Our target is a ParE-like toxin domain from a type II bacterial toxin-antitoxin system, and the binder is an antibody Fv, a VH paired with a VL. ParE toxins are best known for poisoning DNA gyrase.

Here is the target sequence: MIWAPVVTPLFHRRKKKASRSLQEAIDAAVRMILADPLIGTPKVGVLKGVRVFKFTHQELEYLVAYRLEIQKRLIRLLAVGPHENFYRDLQRRTTAG

The site combines greasy and basic surfaces. The N-terminal stretch supplies Met1, Ile2, Trp3, Ala4 and Pro5. A helical face brings Asp27, Val30, Arg31, Met32, Leu34 and Ala35, with Lys15 on another helix nearby. The loop Asp36, Pro37, Leu38 and Ile39 follows, and Leu68, Ile70, Gln71 and Arg73 complete the patch.

And here is the antibody we start from, VH then VL: VH: EVQLVESGGGLVQPGGSLRLSCAASGFTLSDYFMSWVRQAPGKGLEWVSVILDDGNSQYADSVKGRFTISRHNSKNTLYLQMNSLRAEDTAVYYCARPGAPSNVWGQGTTVTVSS VL: DIVMTQSPSFLSASVGDRVTITCRASQGYKYMPVAWYQQKPGKAPKLLIYANSNLYSGVPSRFSGSGSGTEFTLTISSLQPEDFATYYCQQSSYSSPPTFGQGTKLEIK

Predicted starting complex, target first:
């Protein structure tokens, strides 16, 4: 399985704001996604085509949203952040373009 | 119970063709990425090909243009069509559902390419 | 292609020993996922560790993995008789076929 990660500006910004330890946990989560691109839960409706992977860091739940772009062999990393309001924020950005 | 069973291996002359089958049970094969991995006698593991859940495929450079991975969804079976076989294709061929948390391998089928 | 080189190629150890097997990539990437497999003679490989450090379901806790960049390790904290096998690392980087290391044969005294 050969997939290139593409880091979106939103994902980059959210990761850069995180502590060093959370950045390392996010990197580990990305490696899990690249090792098994189907690991994230597929979403429906306006988020169709988006998958979300959940991980725990220091007793808090975090989410990584990503898309498989199969023809380009890409995993597009869309967002990362705590579970609270994650989906509402992701839906707004997806529809706004 | 999740299971993969390979078949179709055998002895074939150089330049010949062979089609391997991998019957899947306990899961819907087309929901997953599926791969072929081979192991030459006394050697390590070599990835051969993958078919993605949408049907797109990728190949190792050593087999591009000669091998075709495919599946038949109603039979829940994965295939590897091997054409223009060479001596270096001699190996045990495994089918696998790669990744985690559910990594599944068959027991392998042996292909021998010899004159 | 990314070449994965394992060391040692052969290892003999006693039950109860701590064993470490190293895998070096010829080229490293920040997000390169590395897996470790165990293979016994005549059997298919079994996944032990995926995405560098995650223990696969049903694998004993004495197995662990670590590493990033170009160097990755598999550790068995207290070797058991059933751990006699050949071990392979595998990388899944974007720019290479998912290549395996050459293997490490572990013999139990």
């Amino acid at each position: 399985m050969i997939w290139a990660p593409v880091v979106t500006p939103l994902f980059h910004r959210r990761k850069k704001k995180a502590s060093r330890s959370l950045q390392e946990a996010i990197d580990a989560a990305v490696r899990m996604i690249l090792a098994d691109p189907l690991i994230g839960t597929p979403k429906v409706g306006v988020l169709k085509g988006v998958r979300v992977f959940k991980f725990t860091h220091q007793e808090l739940e975090y989410l990584v949203a990503y898309r498989l772009e199969i023809q380009k062999r890409l995993i597009r990393l869309l967002a990362v952040g705590p579970h609270e309001n994650f989906y509402r924020d992701l839906q707004r950005r997806t529809t706004a373009g | 119970e999740v299971q993969l069973v390979e078949s179709g291996g055998g002895l074939v002359q150089p330049g010949g063709s062979l089609r391997l089958s991998c019957a899947a049970s306990g899961f819907t094969l087309s929901d997953y990425f599926m791969s072929w991995v081979r192991q030459a006698p006394g050697k390590g593991l070599e990835w051969v090909s993958v078919i993605l859940d949408d049907g797109n495929s990728q190949y190792a450079d050593s087999v591009k243009g000669r091998f075709t991975i495919s599946r038949h969804n109603s039979k829940n079976t994965l295939y590897l069509q091997m054409n223009s076989l060479r001596a270096e294709d001699t190996a045990v061929y495994y089918c696998a559902r790669p990744g985690a948390p559910s990594n599944v391998w068959g027991q392998g089928t042996t292909v021998t390419v010899s004159s | 292609d990314i070449v994965m080189t394992q060391s040692p190629s052969f290892l003999s150890a006693s039950v109860g020993d701590r064993v470490t097997i190293t895998c070096r990539a010829s080229q490293g990437y920040k997000y390169m996922p590395v897996a470790w497999y165990q293979q016994k003679p005549g059997k298919a490989p079994k996944l032990l560790i995926y995405a560098n450090s995650n223990l696969y379901s049903g694998v004993p806790s004495r197995f662990s993995g670590s590493g990033s960049g170009t160097e990755f390790t598999l550790t068995i904290s207290s070797l058991q008789p059933e751990d006699f096998a050949t071990y392979y690392c595998q990388q899944s980087s974007y720019s290479s076929p998912p290549t395996f290391g050459q293997g490490t044969k572990l013999e139990i005294k």

I number each chain straight through from its first residue, so these are not standard antibody numbers. Please also keep in mind that the structures and the effects I describe all come from a structural model: they are plausible predictions, and nobody has measured them. For the starting antibody, the model does not settle on a trustworthy way of docking.

We begin in CDR-L1, where the substitution is VL P33R. Computed binding goes down, and the parent stays as it is. Arginine replaces a compact, nonpolar residue with a long, positively charged one. Neither version has a dependable docked arrangement, so no contact explains the drop.

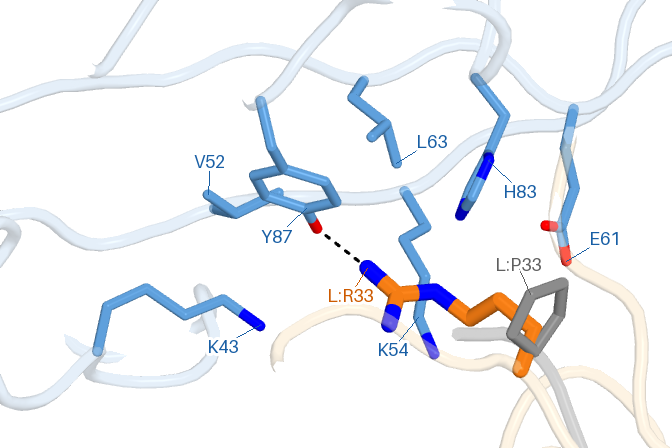
VL P33R in close-up, old side chain gray, new one orange and target residues blue, including Lys43, Glu61 and Tyr87, with the old binder laid onto the new pose. Here and below, any dashes link polar atoms that lie close in one sampled model; the text counts only contacts that most of the models share.

The next round moves to CDR-L3 with VL S93V, which exchanges a small polar side chain for a small greasy one. The substitution is predicted to be damaging, and we keep the parent. Again the model gives no reliable placement before or after, so the cause stays open.

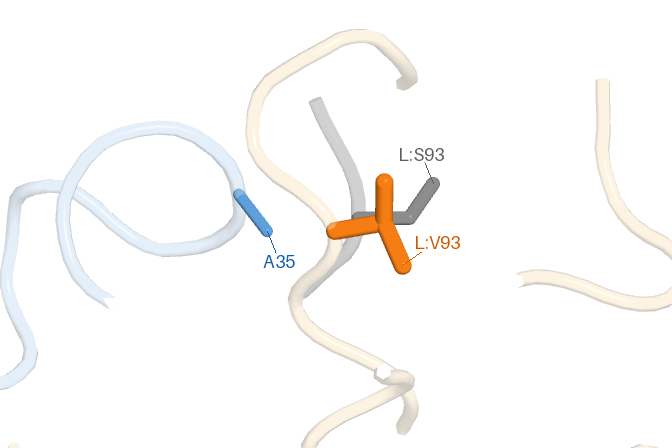
VL S93V in close-up near target Ala35, with the old binder laid onto the new pose.

In CDR-L2 we now try VL A51I, a bulkier hydrophobic residue in place of alanine. The modelled interaction gets weaker, and Ala51 stays. Extra bulk may be unwelcome here, but without a trusted pose that is only a guess.

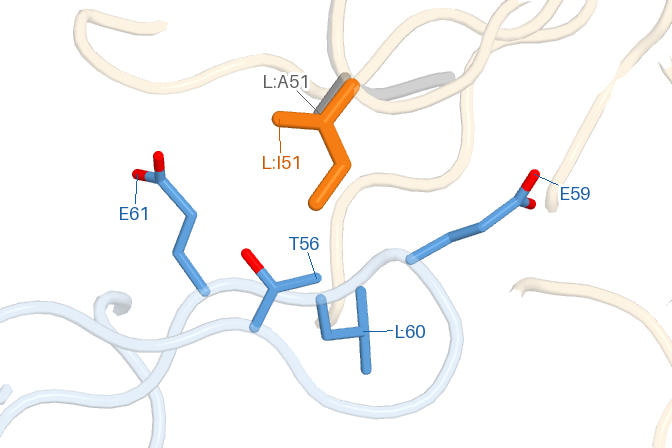
VL A51I in close-up near target Thr56, Glu59, Leu60 and Glu61, with the old binder laid onto the new pose.

Back in CDR-L1, the substitution is VL Y31F, which removes a hydroxyl group and keeps the aromatic ring. Computed binding goes down, so tyrosine remains in the parent. Losing that polar group may matter, though the model shows no dependable contact for either residue.

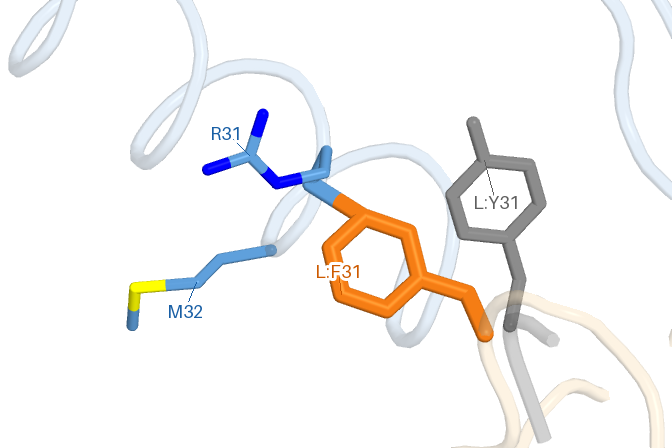
VL Y31F in close-up near target Arg31 and Met32, with the old binder laid onto the new pose.

We turn to the heavy chain and CDR-H2, with VH Q58E. This one is predicted to be advantageous, and the design carrying Glu58 becomes the parent. Gln58 had no settled position against the target. Glu58 packs against the target's Arg73 and forms a salt bridge with it. The likely reason is charge: a negative carboxylate suits a positive arginine better than a neutral amide does.

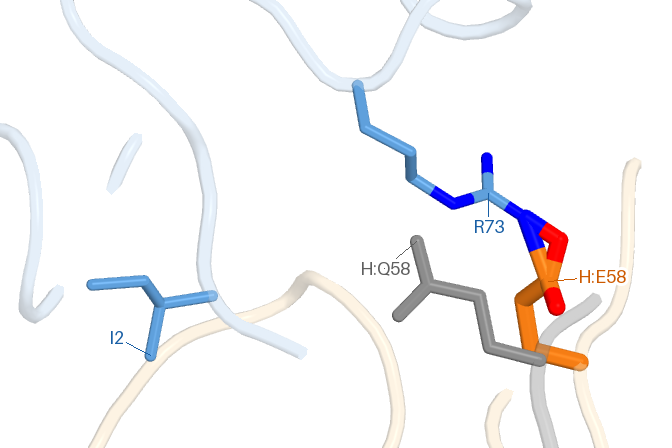
VH Q58E in close-up with target Ile2 and Arg73.

From this new parent, the next round places VL P97D in CDR-L3. The substitution is predicted to be strongly damaging, and Pro97 is kept. In the parent, Pro97 only grazes the target's Met1; with Asp97, the confident docking disappears. A charged group beside a nonpolar methionine is a plausible problem, yet so light a contact hardly accounts for so large a drop.

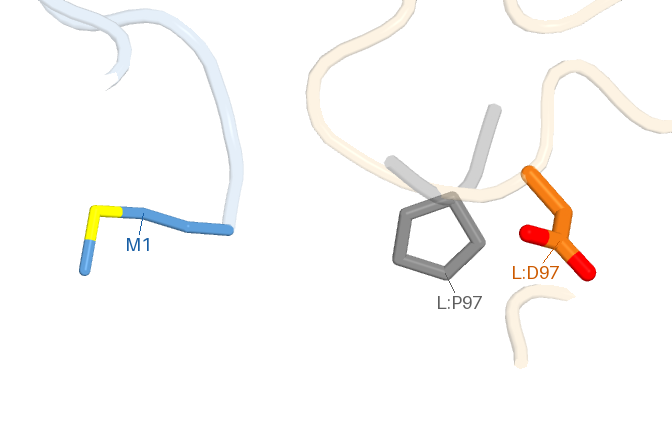
VL P97D in close-up with target Met1.

CDR-H1 comes next, with VH F33G. Computed binding goes down sharply, and the parent keeps its phenylalanine. Phe33 lies against the target's Trp3, Pro37 and Leu38. Glycine has no side chain to fill that space, and the model no longer finds a convincing pose. The loss of hydrophobic surface is the probable reason.

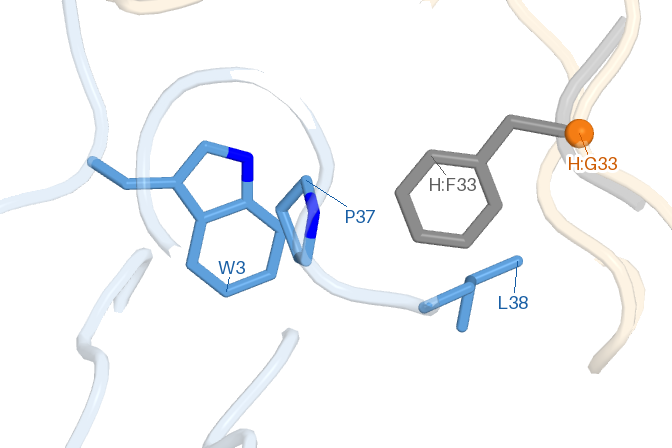
VH F33G in close-up with target Trp3, Pro37 and Leu38, the variant laid onto the earlier design's pose.

Now a round with several substitutions at once: VH L52M and E58Y in CDR-H2, together with VH A100I in CDR-H3. The modelled interaction gets much weaker, and all of them are dropped. In the parent, Leu52 lightly touches the target's Ile70 and Arg73, Glu58 holds its salt bridge to Arg73, and the backbone of Ala100 hydrogen-bonds to Asp36. None of this survives in a trusted pose. Tyrosine cannot replace glutamate's negative charge, which may contribute, but the round cannot say which substitution does the harm.

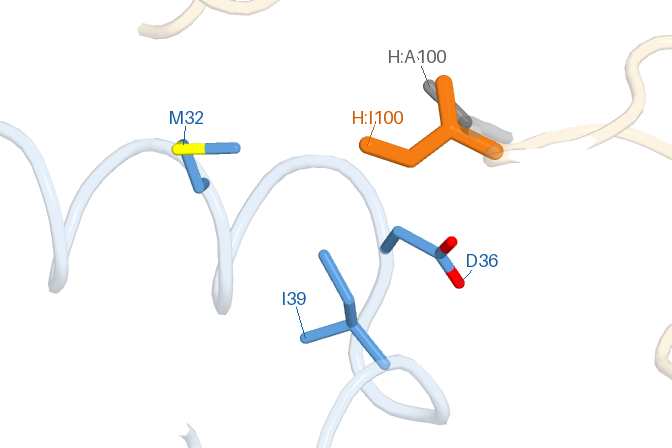
VH A100I in close-up with target Met32, Asp36 and Ile39, the variant laid onto the earlier design's pose.

We return to CDR-H1 with VH F33W, a larger aromatic residue. It is predicted to be tolerated, with computed binding about level, so the parent still carries Phe33. Trp33 keeps its packing on the target's Trp3 and Pro37 but gives up Leu38. A broad, mostly nonpolar ring probably still suits this greasy pocket, without improving on phenylalanine.

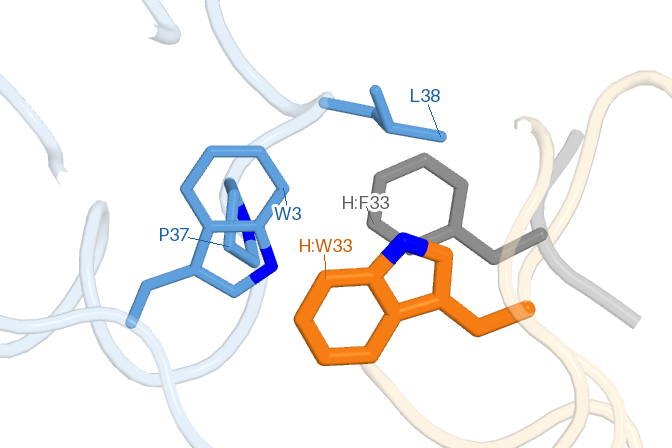
VH F33W in close-up with target Trp3, Pro37 and Leu38.

In CDR-H2, the substitution is VH N56S. Computed binding goes up, and Ser56 joins Glu58 in the parent. Asn56 merely brushes the target's Ile70, whereas Ser56 hydrogen-bonds to Arg73. Nearby, VH Leu52 now packs on Arg73 too, while VL Tyr31 loses its packing on Pro5. The best inference is that a small polar side chain suits the arginine here.

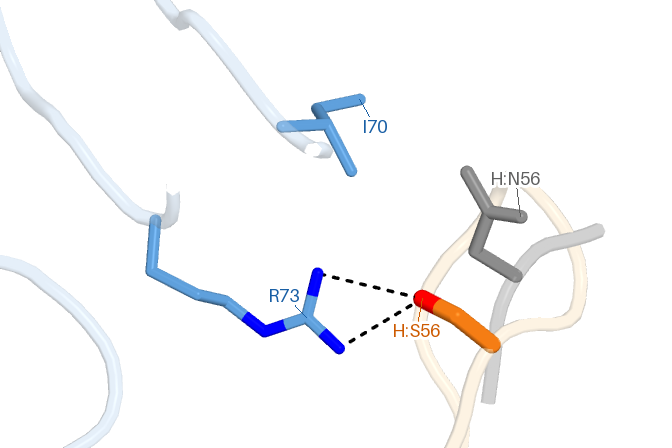
VH N56S in close-up with target Ile70 and Arg73.

CDR-H1 again, this time with VH F33Y. The substitution is predicted to be severely damaging, and phenylalanine stays. Tyrosine keeps the ring and adds a hydroxyl, yet the packing on the target's Trp3, Pro37 and Leu38 is no longer modelled with any confidence. Perhaps that polar group is poorly suited to such nonpolar surroundings.

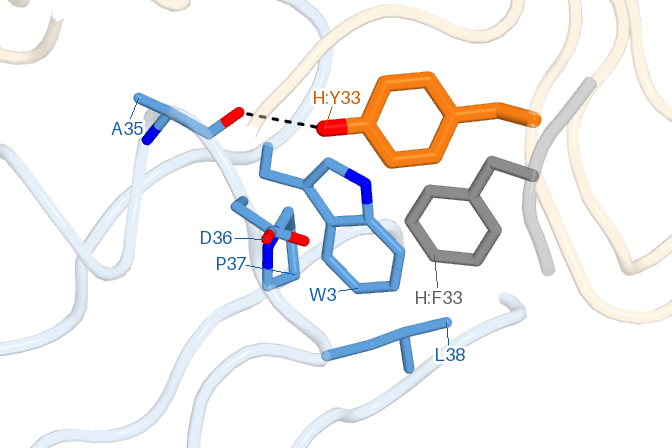
VH F33Y in close-up with target Trp3, Ala35, Asp36, Pro37 and Leu38.

Over in CDR-L1, we look at VL Y31R. The modelled interaction gets far weaker, and the parent is unchanged. Tyr31 hydrogen-bonds to the target's Lys15 and packs on Asp27, Val30, Arg31 and Leu34. Arg31 of the VL has no such settled contacts. Its positive charge would sit in a neighborhood that already holds the target's Lys15 and Arg31, so repulsion is a reasonable suspicion.

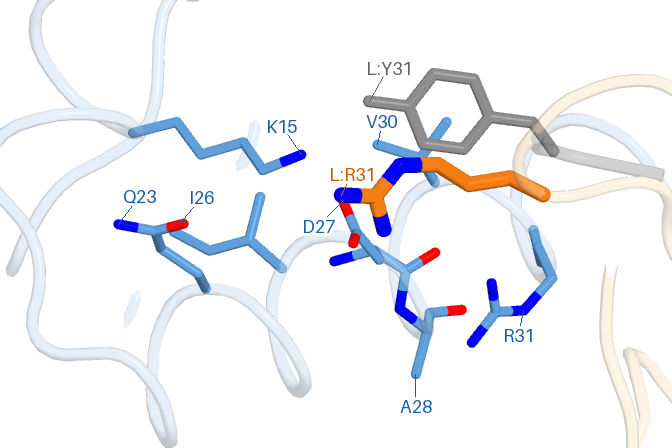
VL Y31R in close-up with target residues including Lys15, Asp27, Val30 and Arg31, the variant laid onto the earlier design's pose.

The same position then receives tryptophan, VL Y31W. Computed binding goes down by a large margin, and Tyr31 remains. The parent contacts are those I just described, and the model cannot place the tryptophan version with confidence. Tryptophan is aromatic, but it is bulkier and lacks tyrosine's hydroxyl; either difference could be to blame.

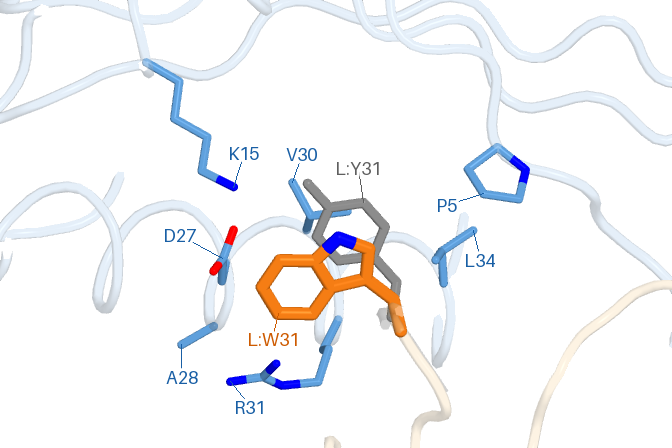
VL Y31W in close-up with target residues including Pro5, Lys15, Asp27, Val30 and Leu34, the variant laid onto the earlier design's pose.

In CDR-H3, the substitution is VH P101V. It is predicted to be advantageous, and Val101 enters the parent. Old and new residues both pack on the target's Ile39, so a nonpolar contact is preserved rather than created. Elsewhere, VH Trp47 now packs on Met1, VH Ala100 on Asp36, and VL Tyr31 on Pro5 once more. Those additions fit the gain, but the contacts do not show why valine brings them about.

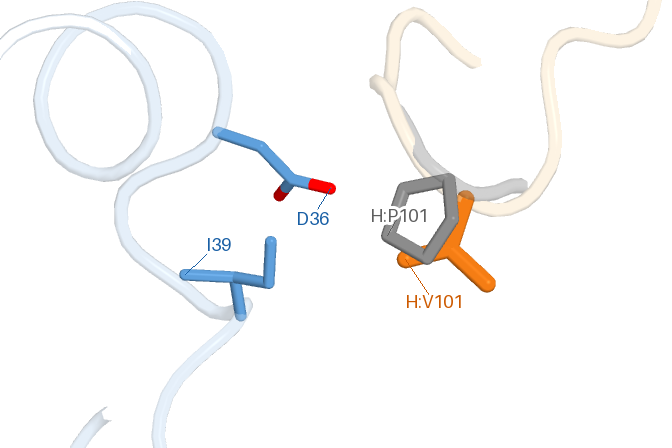
VH P101V in close-up with target Asp36 and Ile39.

Another combined round follows: VH D53L in CDR-H2, with VL S95G and P98I in CDR-L3. Computed binding goes up, and the whole set is carried forward. Asp53 barely meets the target's Leu38 and Ile70, while Leu53 packs on both. Gly95 gains a faint touch on Ile2, where Ser95 had no steady contact. Ile98, however, only skims Met1 and Ile2, which Pro98 had packed against. VH Glu58 picks up packing on Met1 as VH Trp47 loses it. Leucine matching a greasy patch is the most natural explanation, but these substitutions were never separated.

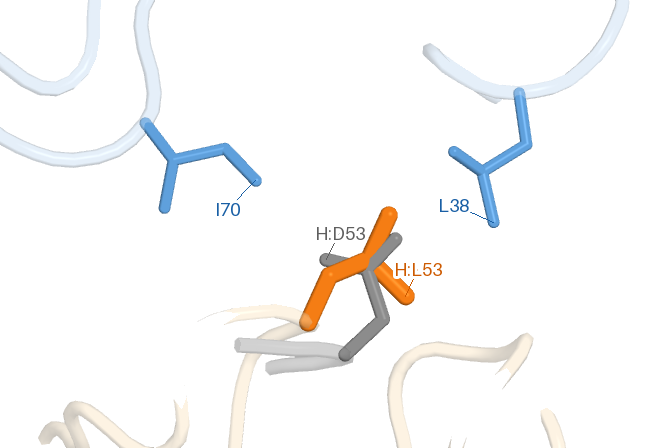
VH D53L in close-up with target Leu38 and Ile70.

One more combination: VH F33V in CDR-H1, VL N54L in CDR-L2 and VL G95V in CDR-L3. Together they are predicted to be highly damaging, and the parent stands. Val33 retains only a slight touch on the target's Leu38, losing Trp3 and Pro37. Leu54 still packs on Met32, as Asn54 did, and Val95 loses the faint contact with Ile2. Some contacts also shift around the target's N-terminus. Valine's smaller, non-aromatic side chain is a likely contributor, though the round does not isolate it.

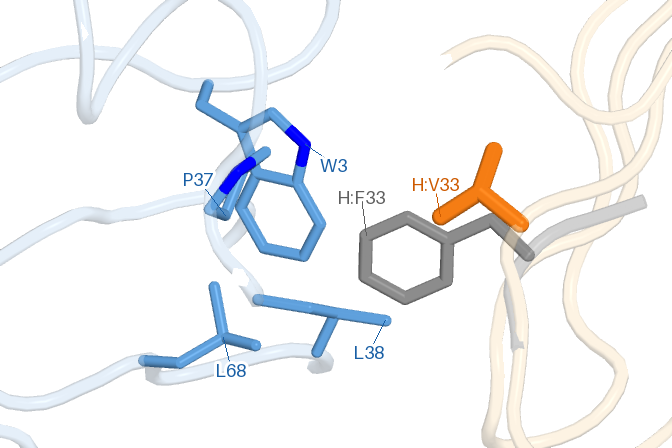
VH F33V in close-up with target Trp3, Pro37, Leu38 and Leu68.

So the best design overall is the parent we now hold. It carries VH D53L, N56S, Q58E and P101V, and VL S95G and P98I. Its predicted interface is confident, and its computed binding is far better than that of the starting antibody.

The final sequence, VH then VL: VH: EVQLVESGGGLVQPGGSLRLSCAASGFTLSDYFMSWVRQAPGKGLEWVSVILLDGSSEYADSVKGRFTISRHNSKNTLYLQMNSLRAEDTAVYYCARPGAVSNVWGQGTTVTVSS VL: DIVMTQSPSFLSASVGDRVTITCRASQGYKYMPVAWYQQKPGKAPKLLIYANSNLYSGVPSRFSGSGSGTEFTLTISSLQPEDFATYYCQQSSYGSPITFGQGTKLEIK

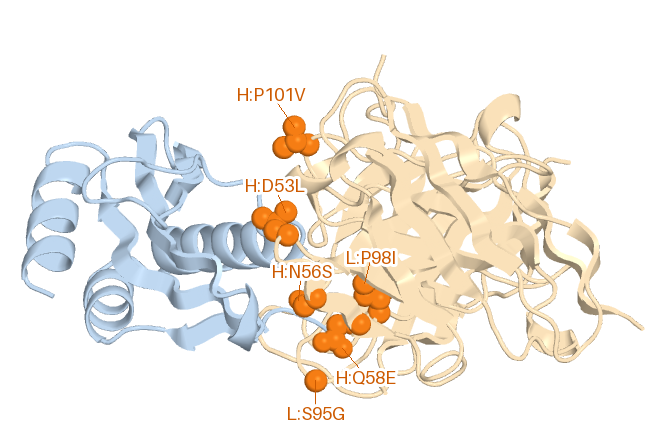
The whole final complex, target pale blue and binder pale orange, with the side chains that differ from the start shown as orange spheres.

What does this target want from a binder, then, as far as these predictions go? At Arg73, they favor a negative charge from VH position 58, helped by a small hydrogen-bonding residue at position 56. Glutamate and serine fill those roles here.

Around Trp3, Pro37 and Leu38, they favor a large, mainly nonpolar aromatic at VH position 33. Phenylalanine serves well and tryptophan is about equal. Glycine and tyrosine are best avoided, and valine looks doubtful, although it was only tried in company.

Beside that pocket, leucine at VH position 53 suits Leu38 and Ile70, with the caution that it arrived alongside other substitutions. VH position 101 wants a nonpolar residue against Ile39, and valine is preferred to proline. Next to it, Ala100 offers its backbone to Asp36, which makes it a sensible residue to leave alone.

On the light chain, Tyr31 looks hard to replace. In the final model it packs among Pro5, Asp27, Val30, Arg31 and Leu34 and hydrogen-bonds to Asp27. Phenylalanine, arginine and tryptophan all do worse there in the predictions. Pro33 and Ala51 rest on the same helical face, and the larger residues tried at each were unfavorable, though those tests came before there was a pose to trust. Tyr94 covers Ile2, Trp3 and Ala4, and was never varied.

As for what to avoid, the predictions speak against an acidic residue at VL position 97, near Met1. Added positive charge near Lys15 and Arg31 also looks unwise; VL Lys30 already sits close to Lys15, and that like-charged pair remains a possible weak spot in the final design.